# Fitting a Nanobody to an Ice-Binding Protein

How can a binder grip a surface made largely of small side chains? This site on an ice-binding protein is rich in threonine, alanine and glycine, with a few larger hydrophobic residues and scattered aspartates and lysines. A nanobody (VHH) must shed water to touch it and accommodate both kinds of charge.

Target sequence: MLSHSVLSLGSLLLALNFHGADSATTPLVDENPRPVVLLGTAGDFAILTKTGVTTTGVTDVTGDMGTSPIAAAALTGFSLTIDSTNTFSLSTHVTGKLFAASYTSPTPSKMTTAISDLVTACKDAAGRVNPDVLDLGAGTIDGLTLAPGLYKWGSSVDFTKLTFKGKDLAQGADPVWILQVTGDLIVGAGAIVTLTNGALAKNIFWQVAGSTTLHTTAAMKGIILCAKSIVFQTGSSLNGKALAQTAVTLDATTIKDVKDATIVKV

Starting nanobody: QWQLVESGGGLVQAGGSLRLSCTASGFTISTLDMGWYRQTAGNEREWVAFITNDGRALYADSVKGRFTISRDNAKNTVYLQMNSLKPEDTAVYYCAALDRATVEFSWGQGTPVTVSS

Computed backbone of the complex, before any changes:
């Protein structure tokens, strides 16, 4: 029954406050995305940790990695070959450079800054207020499709299937997801993350106050800002970044960094 | 130009066996992780089995002990031996290759499997 609201709706078409109360004219609506989480120099890394990175099996990382304040001995399983400058190492498991606080200047200060920027990014992501969605699925979000926005869970979050569906925004702005997880992030065995309608891995931010586990063969996407450890079980993969305030463990893992020319360093 | 082609699907009675094959053309699987997924009408694809490029086999709980994934890199082929089939295994089975450089799956066309009770 529409006619009663139409004085407002009929007048609303004239008065700028009409929306399709039944029969919308569908003009393009300019919606601004949530601001990205600025990573600073932490954004230079596919993997960044405070207490080390361990790998087993045939792991393949595309991007740089680093650890600080722990020494390079905590980069375990990579068969490191230090560069002649002693400022980084190489590994057959990594297309990129491996940095540690024990290397020669300027690497120690580079790593201190990157870790400080990681801590700042975690605080920024955790401090975003007025979530668009609270406690979705009571933490079990398997099979759901997420619209862009700010999500908060007071719990752990688990899934084996998840879709990020973007939206057409004015002037081609990219959609952003910020996902605040108070507990652990549990990406189940065989998990697949699907990106549709303009969703990009570089614009999906997982802020995890607990630990993150990618179970066997889980294929994950996004930037993981984890207050504790990130564990990659056998055959798991990530298109994104694994930024942990403790450690990262890999086992026959494939990681490809996301590069973003629009990420602004301060 | 490059593709994955599944074969070996069909109709089988419960308790029976089938062997699926997936042959790659236009590219070599020896450096790739390979998997099998399945899909029933109105549902999303679900993971069934996975074999890493160094030969470690992994299985979904629903198929452990009944299915065996293997690879023959010389034949550019991946197999799924399915034993003790149940009606719940009825689905279209898809072969997948994970490109380690891009972290993207390439999919086959699928092969239907029907398990009658």
């Amino acid at each position: 029954m529409l006619s009663h609201s139409v004085l407002s709706l009929g007048s609303l078409l004239l008065a700028l406050n009409f929306h399709g109360a039944d029969s919308a004219t569908t003009p393009l609506v300019d919606e601004n995305p949530r601001p990205v989480v600025l990573l600073g120099t932490a954004g230079d890394f596919a993997i960044l940790t405070k207490t080390g990175v361990t790998t087993t099996g045939v792991t393949d990382v595309t991007g740089d990695m680093g650890t600080s304040p722990i020494a390079a001995a905590a980069l375990t399983g990579f068969s490191l070959t230090i560069d002649s400058t002693n400022t980084f190492s190489l590994s057959t498991h990594v297309t990129g450079k491996l940095f540690a606080a024990s290397y020669t200047s300027p690497t120690p200060s580079k790593m201190t800054t990157a870790i400080s920027d990681l801590v700042t990014a975690c605080k920024d992501a955790a401090g975003r207020v007025n979530p668009d969605v609270l406690d979705l699925g009571a933490g079990t979000i398997d099979g759901l499709t997420l619209a862009p926005g700010l999500y908060k869970w007071g719990s752990s979050v688990d899934f084996t299937k998840l879709t990020f569906k973007g939206k057409d925004l004015a002037q081609g702005a990219d959609p952003v997801w910020i996902l605040q997880v108070t507990g652990d992030l549990i990406v189940g065995a065989g998990a697949i993350v699907t990106l549709t309608n303009g969703a990009l891995a570089k614009n999906i931010f997982w802020q995890v106050a607990g630990s993150t586990t990618l179970h066997t063969t889980a294929a994950m996407k996004g930037i993981i800002l984890c207050a504790k450890s990130i564990v990659f079980q056998t055959g798991s993969s990530l298109n994104g970044k694994a930024l942990a305030q403790t450690a990262v463990t890999l086992d026959a893992t494939t990681i490809k960094d996301v590069k973003d020319a629009t990420i602004v360093k301060v | 130009q490059w593709q994955l082609v599944e074969s070996g699907g069909g109709l089988v009675q419960a308790g029976g066996s089938l062997r699926l094959s997936c042959t790659a053309s236009g590219f070599t699987i020896s450096t790739l992780d390979m998997g099998w997924y399945r899909q029933t009408a109105g549902n999303e694809r679900e993971w069934v089995a996975f074999i890493t490029n160094d030969g470690r086999a992994l299985y979904a709980d629903s198929v452990k002990g009944r299915f065996t994934i293997s690879r023959d890199n010389a034949k550019n082929t991946v197999y799924l031996q399915m034993n003790s089939l149940k009606p719940e295994d009825t689905a279209v089975y898809y072969c997948a290759a994970l490109d380690r450089a891009t972290v993207e799956f390439s999919w086959g066309q699928g092969t239907p499997v029907t398990v009658s009770s």

All structures and effects here are computed predictions, judged at the interface, and none is measured. Residues are numbered sequentially along each chain, without an antibody numbering scheme. Every substitution is in the binder, and each variant is compared with the baseline, the best design so far.

## 1. Position 98

Problem: Leu98, in the binder's CDR3 loop, only grazes target Ser237. What follows from changing leucine 98 to asparagine?

Solution: The predicted effect is strongly negative, and the starting design remains the baseline. No reliable binding pose emerges, so contacts cannot explain the loss, although a polar amide may be costly to bury here.

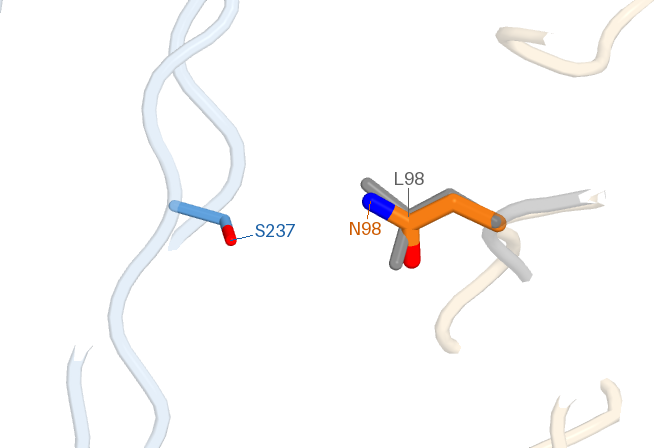
Leucine 98 to asparagine, laid onto the baseline pose near target Ser237, with the old side chain gray, the new one orange and the target blue. The close-ups each come from a single predicted structure, whose polar contacts are dashed; a bond that most other predictions lack is treated as absent in the text.

## 2. Positions 56 and 103

Problem: In CDR2, Arg56 forms a salt bridge with target Asp251, while Val103 in CDR3 rests against target Lys256. What happens on changing arginine 56 to isoleucine and valine 103 to tyrosine?

Solution: The pair is expected to reduce affinity sharply and is dropped. The variant cannot be placed with confidence. Losing the salt bridge or crowding the lysine could be responsible, but neither substitution is tested alone.

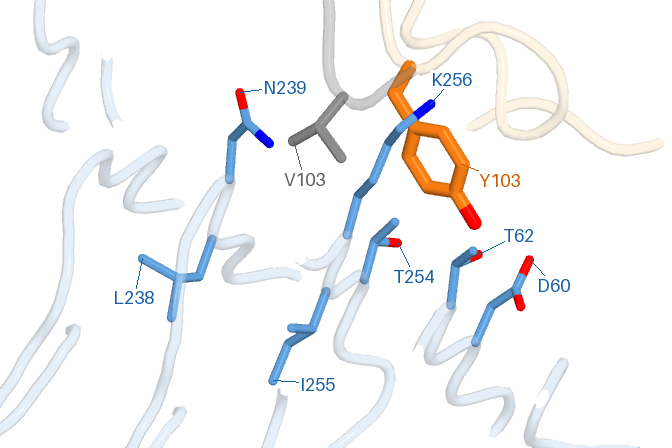
Valine 103 to tyrosine, laid onto the baseline pose near target Asn239, Thr254 and Lys256.

## 3. Position 102

Problem: Thr102 in CDR3 makes marginal contact with target Lys256. How does changing threonine 102 to tryptophan fare?

Solution: It has a large negative predicted effect, so the baseline stands. The pose is uncertain and offers no explanation; perhaps the loop cannot house so large a ring.

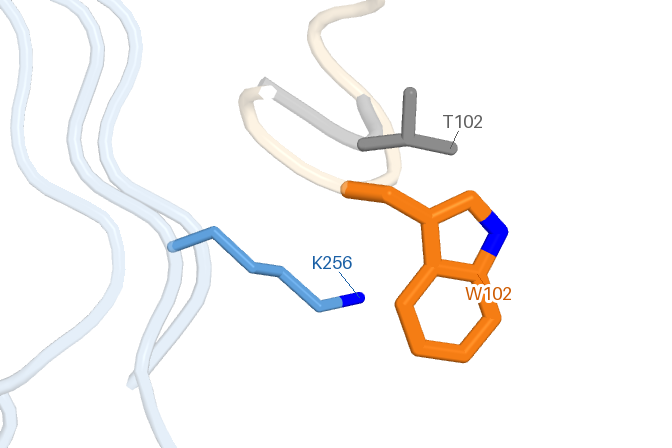
Threonine 102 to tryptophan beside target Lys256.

## 4. Position 105

Problem: Phe105 in CDR3 lightly brushes target Ala219. What is the effect of changing phenylalanine 105 to tyrosine?

Solution: Affinity is expected to fall steeply, and phenylalanine stays. With no trustworthy pose, one can only suppose that the added hydroxyl lacks room or a hydrogen-bond partner.

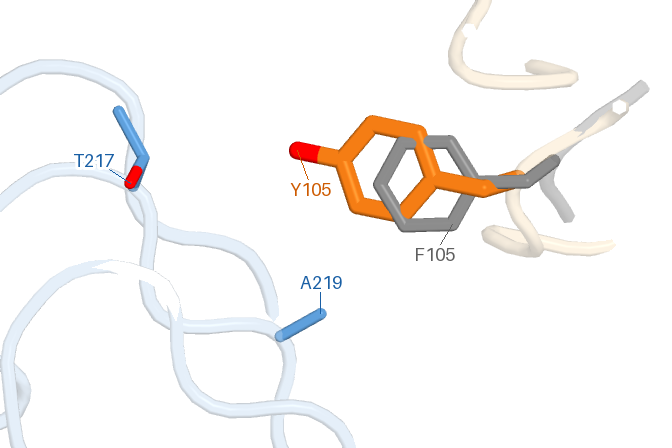
Phenylalanine 105 to tyrosine near target Thr217 and Ala219.

## 5. Position 98

Problem: Binder Leu98 still only just reaches target Ser237. What follows from changing leucine 98 to phenylalanine?

Solution: The predicted effect is strongly positive, and Phe98 enters the baseline. Its ring lies against the target's strand residues Ser237 and Thr254. Elsewhere, binder Trp47 and Leu58 gain contact with target Thr216, and binder Arg56 with target Thr234. A broad, flat ring probably fills space over these small residues that leucine leaves open.

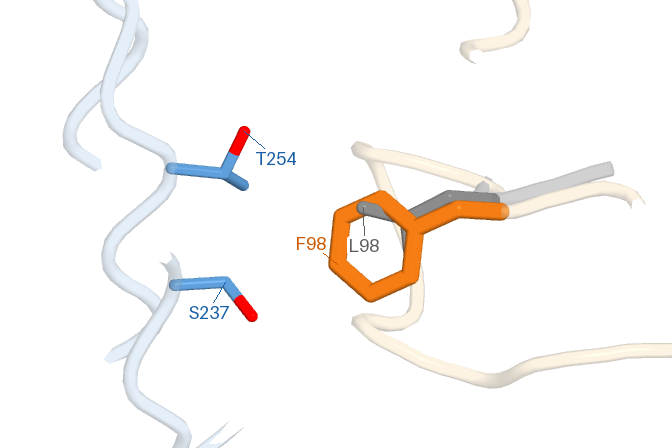
Leucine 98 to phenylalanine with target Ser237 and Thr254.

## 6. Positions 52 and 53

Problem: In CDR2, Thr52 has no steady partner and Asn53 grazes target Val58. What comes of changing threonine 52 to isoleucine and asparagine 53 to arginine?

Solution: Together they are expected to enhance affinity, and both are carried forward. Ile52 skims target Val58, Gly235 and Ala252, while Arg53 presses against target Val58 and forms a salt bridge with target Asp60. Binder Arg56 loses its packing against target Thr234. Fuller coverage around Val58 may explain the gain, but neither substitution can claim it alone.

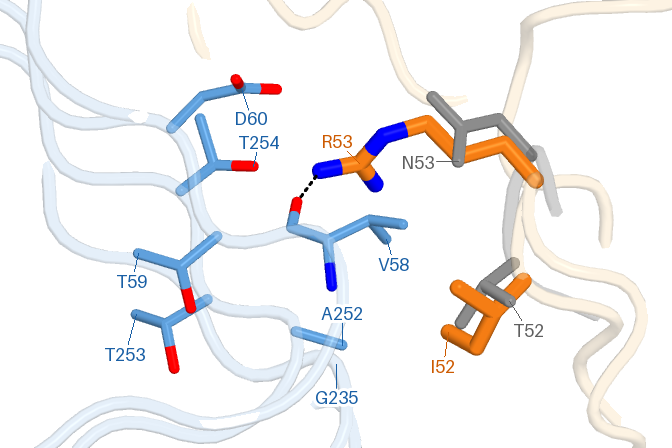
Threonine 52 to isoleucine and asparagine 53 to arginine near target Val58, Asp60, Gly235 and Ala252.

## 7. Position 50

Problem: Phe50 in CDR2 sits against target Thr217. How does changing phenylalanine 50 to tyrosine fare?

Solution: The predicted effect is neutral, and the baseline keeps Phe50. Tyrosine makes the same contact, which suggests that the ring does the work and the hydroxyl is merely tolerated.

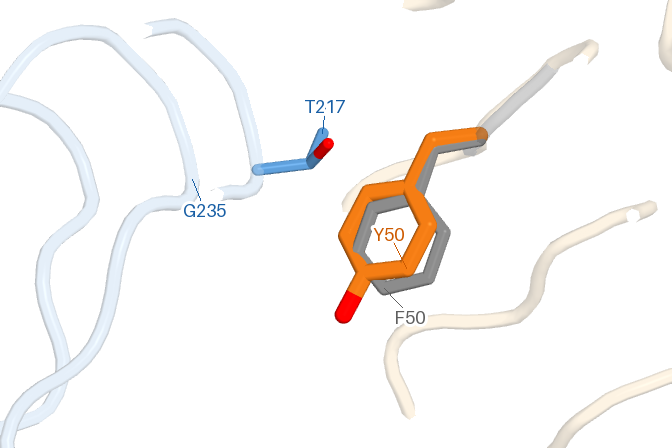
Phenylalanine 50 to tyrosine beside target Thr217 and Gly235.

## 8. Position 53

Problem: Binder Arg53 contacts target Val58 and pairs with target Asp60. What happens on changing arginine 53 to aspartate?

Solution: This is expected to reduce affinity greatly, so arginine stays. Asp53 hardly reaches Val58, binder Arg100 loses its own salt bridge to Asp60, and binder Trp47 leaves target Thr216. Repulsion between the new carboxylate and the target's is a likely cause.

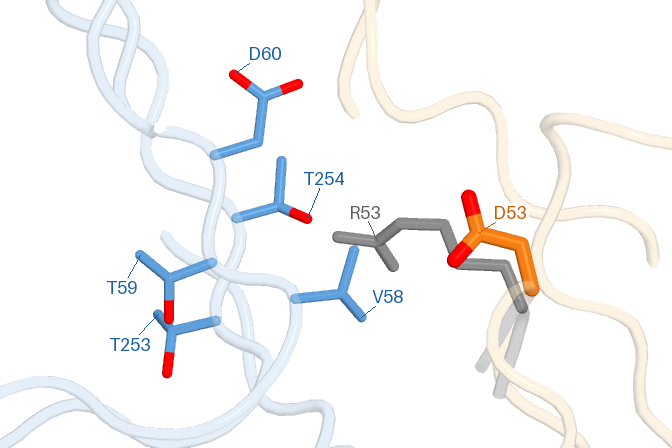
Arginine 53 to aspartate near target Val58 and Asp60.

## 9. Position 105

Problem: In the current baseline, binder Phe105 lies against target Ile192 and Ala219. What is the effect of changing phenylalanine 105 to isoleucine?

Solution: A strongly negative predicted effect rules the variant out. Ile105 retains only Ile192, and binder Phe98 loses its packing against target Ser237 and Thr254. Hydrophobicity alone seems insufficient, and the branched shape may disturb how CDR3 sits.

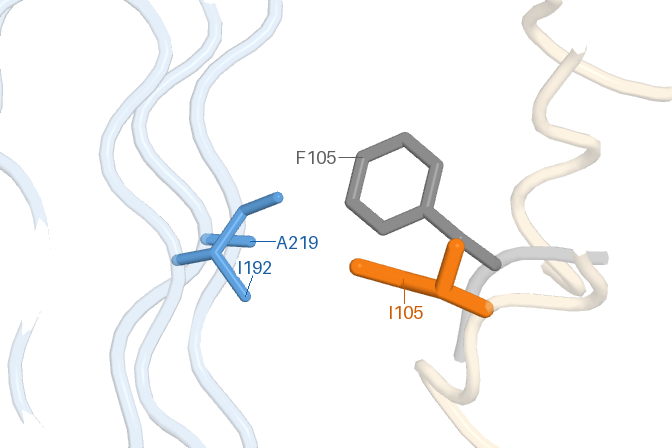
Phenylalanine 105 to isoleucine with target Ile192 and Ala219.

## 10. Positions 53 and 58

Problem: Binder Arg53 engages target Val58 and Asp60, and binder Leu58 in CDR2 covers target Thr216 and Thr234. What comes of changing arginine 53 to glutamate and leucine 58 to proline?

Solution: Predicted affinity drops far below the baseline, and neither substitution is kept. Glu53 puts negative charge near Asp60, and Pro58 holds only Thr216, although binder Ile52 gains packing against target Thr234, Gly235 and Ala252. Charge repulsion and proline's backbone constraint may both contribute.

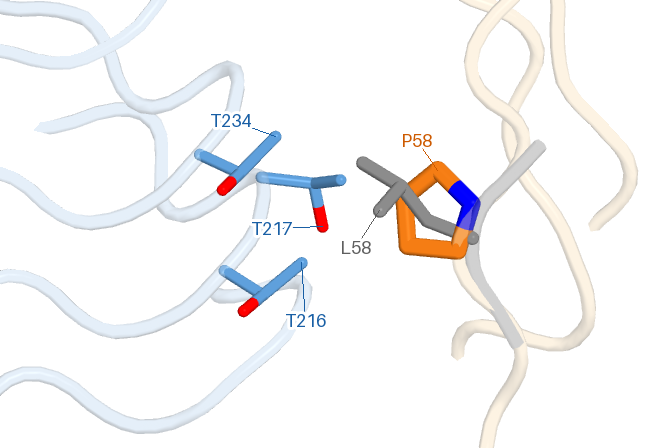
Leucine 58 to proline near target Thr216, Thr217 and Thr234.

## 11. Position 54

Problem: Asp54 in CDR2 rests on target Val58. What follows from changing aspartate 54 to leucine?

Solution: Expected affinity is about the same, so Asp54 remains. Leu54 also meets Val58, but binder Arg53 stops packing there, while binder Arg56 regains target Thr234. These shifts may cancel out.

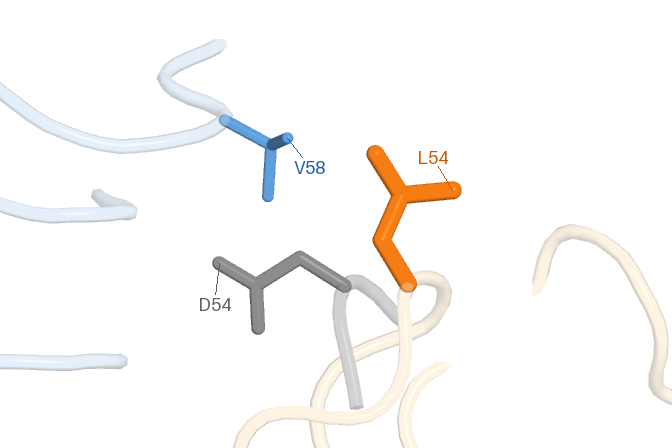
Aspartate 54 to leucine beside target Val58.

## 12. Position 98

Problem: Binder Phe98 spans target Ser237 and Thr254. How does changing phenylalanine 98 to histidine fare?

Solution: The predicted effect is negative, and phenylalanine is retained. His98 only brushes Ser237, though binder Val103 picks up Thr254. The smaller, more polar ring probably covers this patch less well.

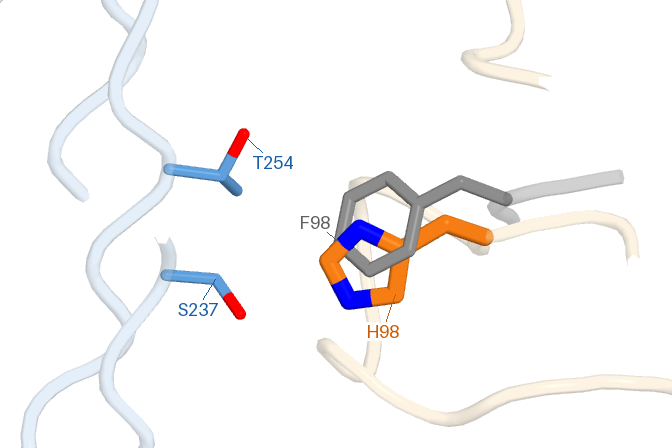
Phenylalanine 98 to histidine with target Ser237 and Thr254.

## 13. Position 53

Problem: Binder Arg53 leans on target Val58 and bridges to target Asp60. What happens on changing arginine 53 to threonine?

Solution: Little change in affinity is predicted, and the baseline holds. Thr53 makes only glancing contact with Val58, the salt bridge is gone, and binder Ala101 loses its backbone hydrogen bond to target Lys256. The contacts do not explain the tie, but it suggests that this salt bridge adds little overall.

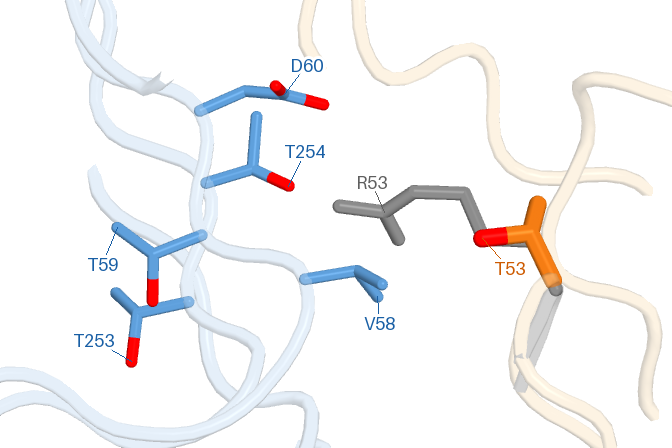
Arginine 53 to threonine near target Val58 and Asp60.

## 14. Position 33

Problem: Asp33 in CDR1 has no lasting contact with the target. What is the effect of changing aspartate 33 to asparagine?

Solution: The variant is predicted to be neutral and is not adopted. Asn33 finds no steady partner either, so this charge probably matters little to the interface.

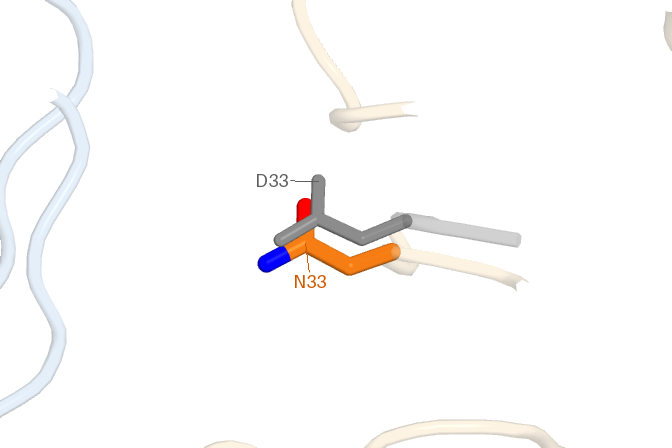
Aspartate 33 to asparagine, with no target residue close enough to draw.

## 15. Position 105

Problem: Binder Phe105 covers target Ile192 and Ala219. What comes of changing phenylalanine 105 to alanine?

Solution: The substitution is expected to reduce affinity and is set aside. Ala105 makes no steady contact, binder Phe98 loses its packing against target Ser237 and Thr254, and binder Trp47 leaves target Thr216. New contacts from binder Ile52 and Arg53 do not compensate. As with isoleucine, removing this ring appears to unseat Phe98.

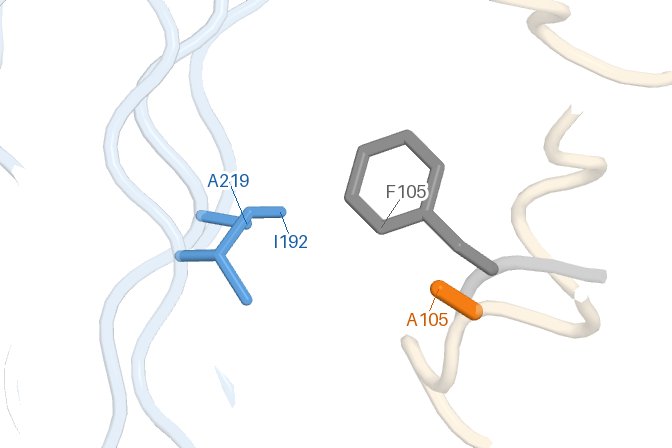
Phenylalanine 105 to alanine with target Ile192 and Ala219.

## 16. Position 53

Problem: Binder Arg53 still meets target Val58 and Asp60. What follows from changing arginine 53 to tyrosine?

Solution: The predicted effect is positive, and Tyr53 joins the baseline. It rests against Val58 without the salt bridge, and binder Arg56 recovers its packing against target Thr234. A rigid ring may suit the valine better than a flexible charged chain does.

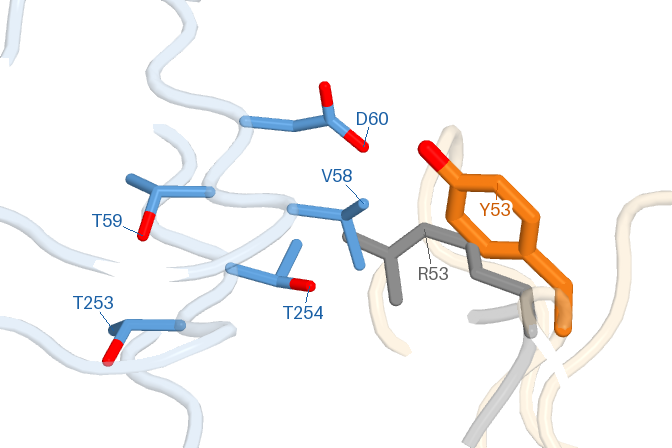
Arginine 53 to tyrosine near target Val58 and Asp60.

## 17. Positions 53 and 105

Problem: Binder Tyr53 contacts target Val58, and binder Phe105 contacts target Ile192 and Ala219. What happens on changing tyrosine 53 to arginine and phenylalanine 105 to lysine?

Solution: The pair is expected to reduce affinity, leaving the baseline in place. Arg53 bridges to target Asp60, packs against Val58 and hydrogen-bonds to its backbone, while Lys105 only skims target Ala191, Thr217 and Ala219. Binder Tyr37 and Glu104 gain polar contacts, and binder Arg56 and Arg100 lose some. Giving up tyrosine could itself explain the decline, so lysine's share is unclear.

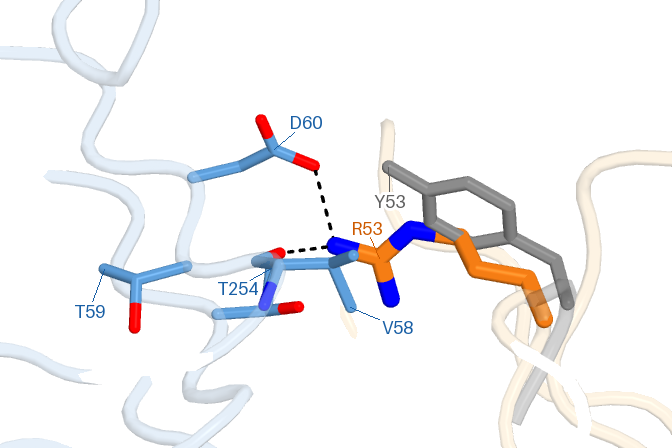
Tyrosine 53 to arginine near target Val58 and Asp60.

## What this target wants from a binder

The best design is variant 16, with predicted binding far better than the start's. It carries threonine 52 to isoleucine, asparagine 53 to tyrosine and leucine 98 to phenylalanine.

Final nanobody: QWQLVESGGGLVQAGGSLRLSCTASGFTISTLDMGWYRQTAGNEREWVAFIIYDGRALYADSVKGRFTISRDNAKNTVYLQMNSLKPEDTAVYYCAAFDRATVEFSWGQGTPVTVSS

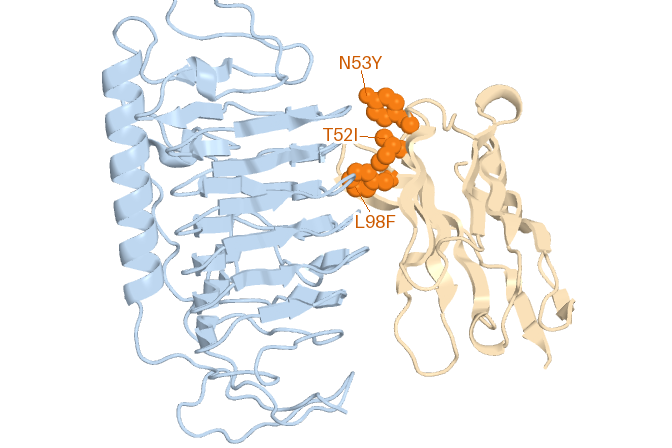
The final complex, with the target pale blue, the binder pale orange and side chains that differ from the start as orange spheres.

Above all, the predictions favor flat, nonpolar rings over the target's strands: binder Phe98 on target Ser237 and Thr254, and binder Phe105 on target Ile192 and Ala219. In CDR2 they favor tyrosine at 53 against target Val58, alongside Ile52, whose separate contribution is unknown. Binder positions 33, 50 and 54 tolerate the substitutions tried.

The modelled interface also uses the binder's framework, with Tyr37 and Trp107 on target Ile192, and binder Trp47 across target Ala189, Gly190, Thr216 and Thr217. Binder Glu44, Arg56 and Arg100 form salt bridges with target Lys161, Asp251 and Asp60, respectively, though no variant isolates their value.

The predictions disfavor negative charge at binder position 53, smaller or polar side chains at 98, tryptophan at 102, and replacing Phe105, even with tyrosine. Isoleucine at 56, proline at 58 and tyrosine at 103 also warrant caution, although each appears only within a losing pair.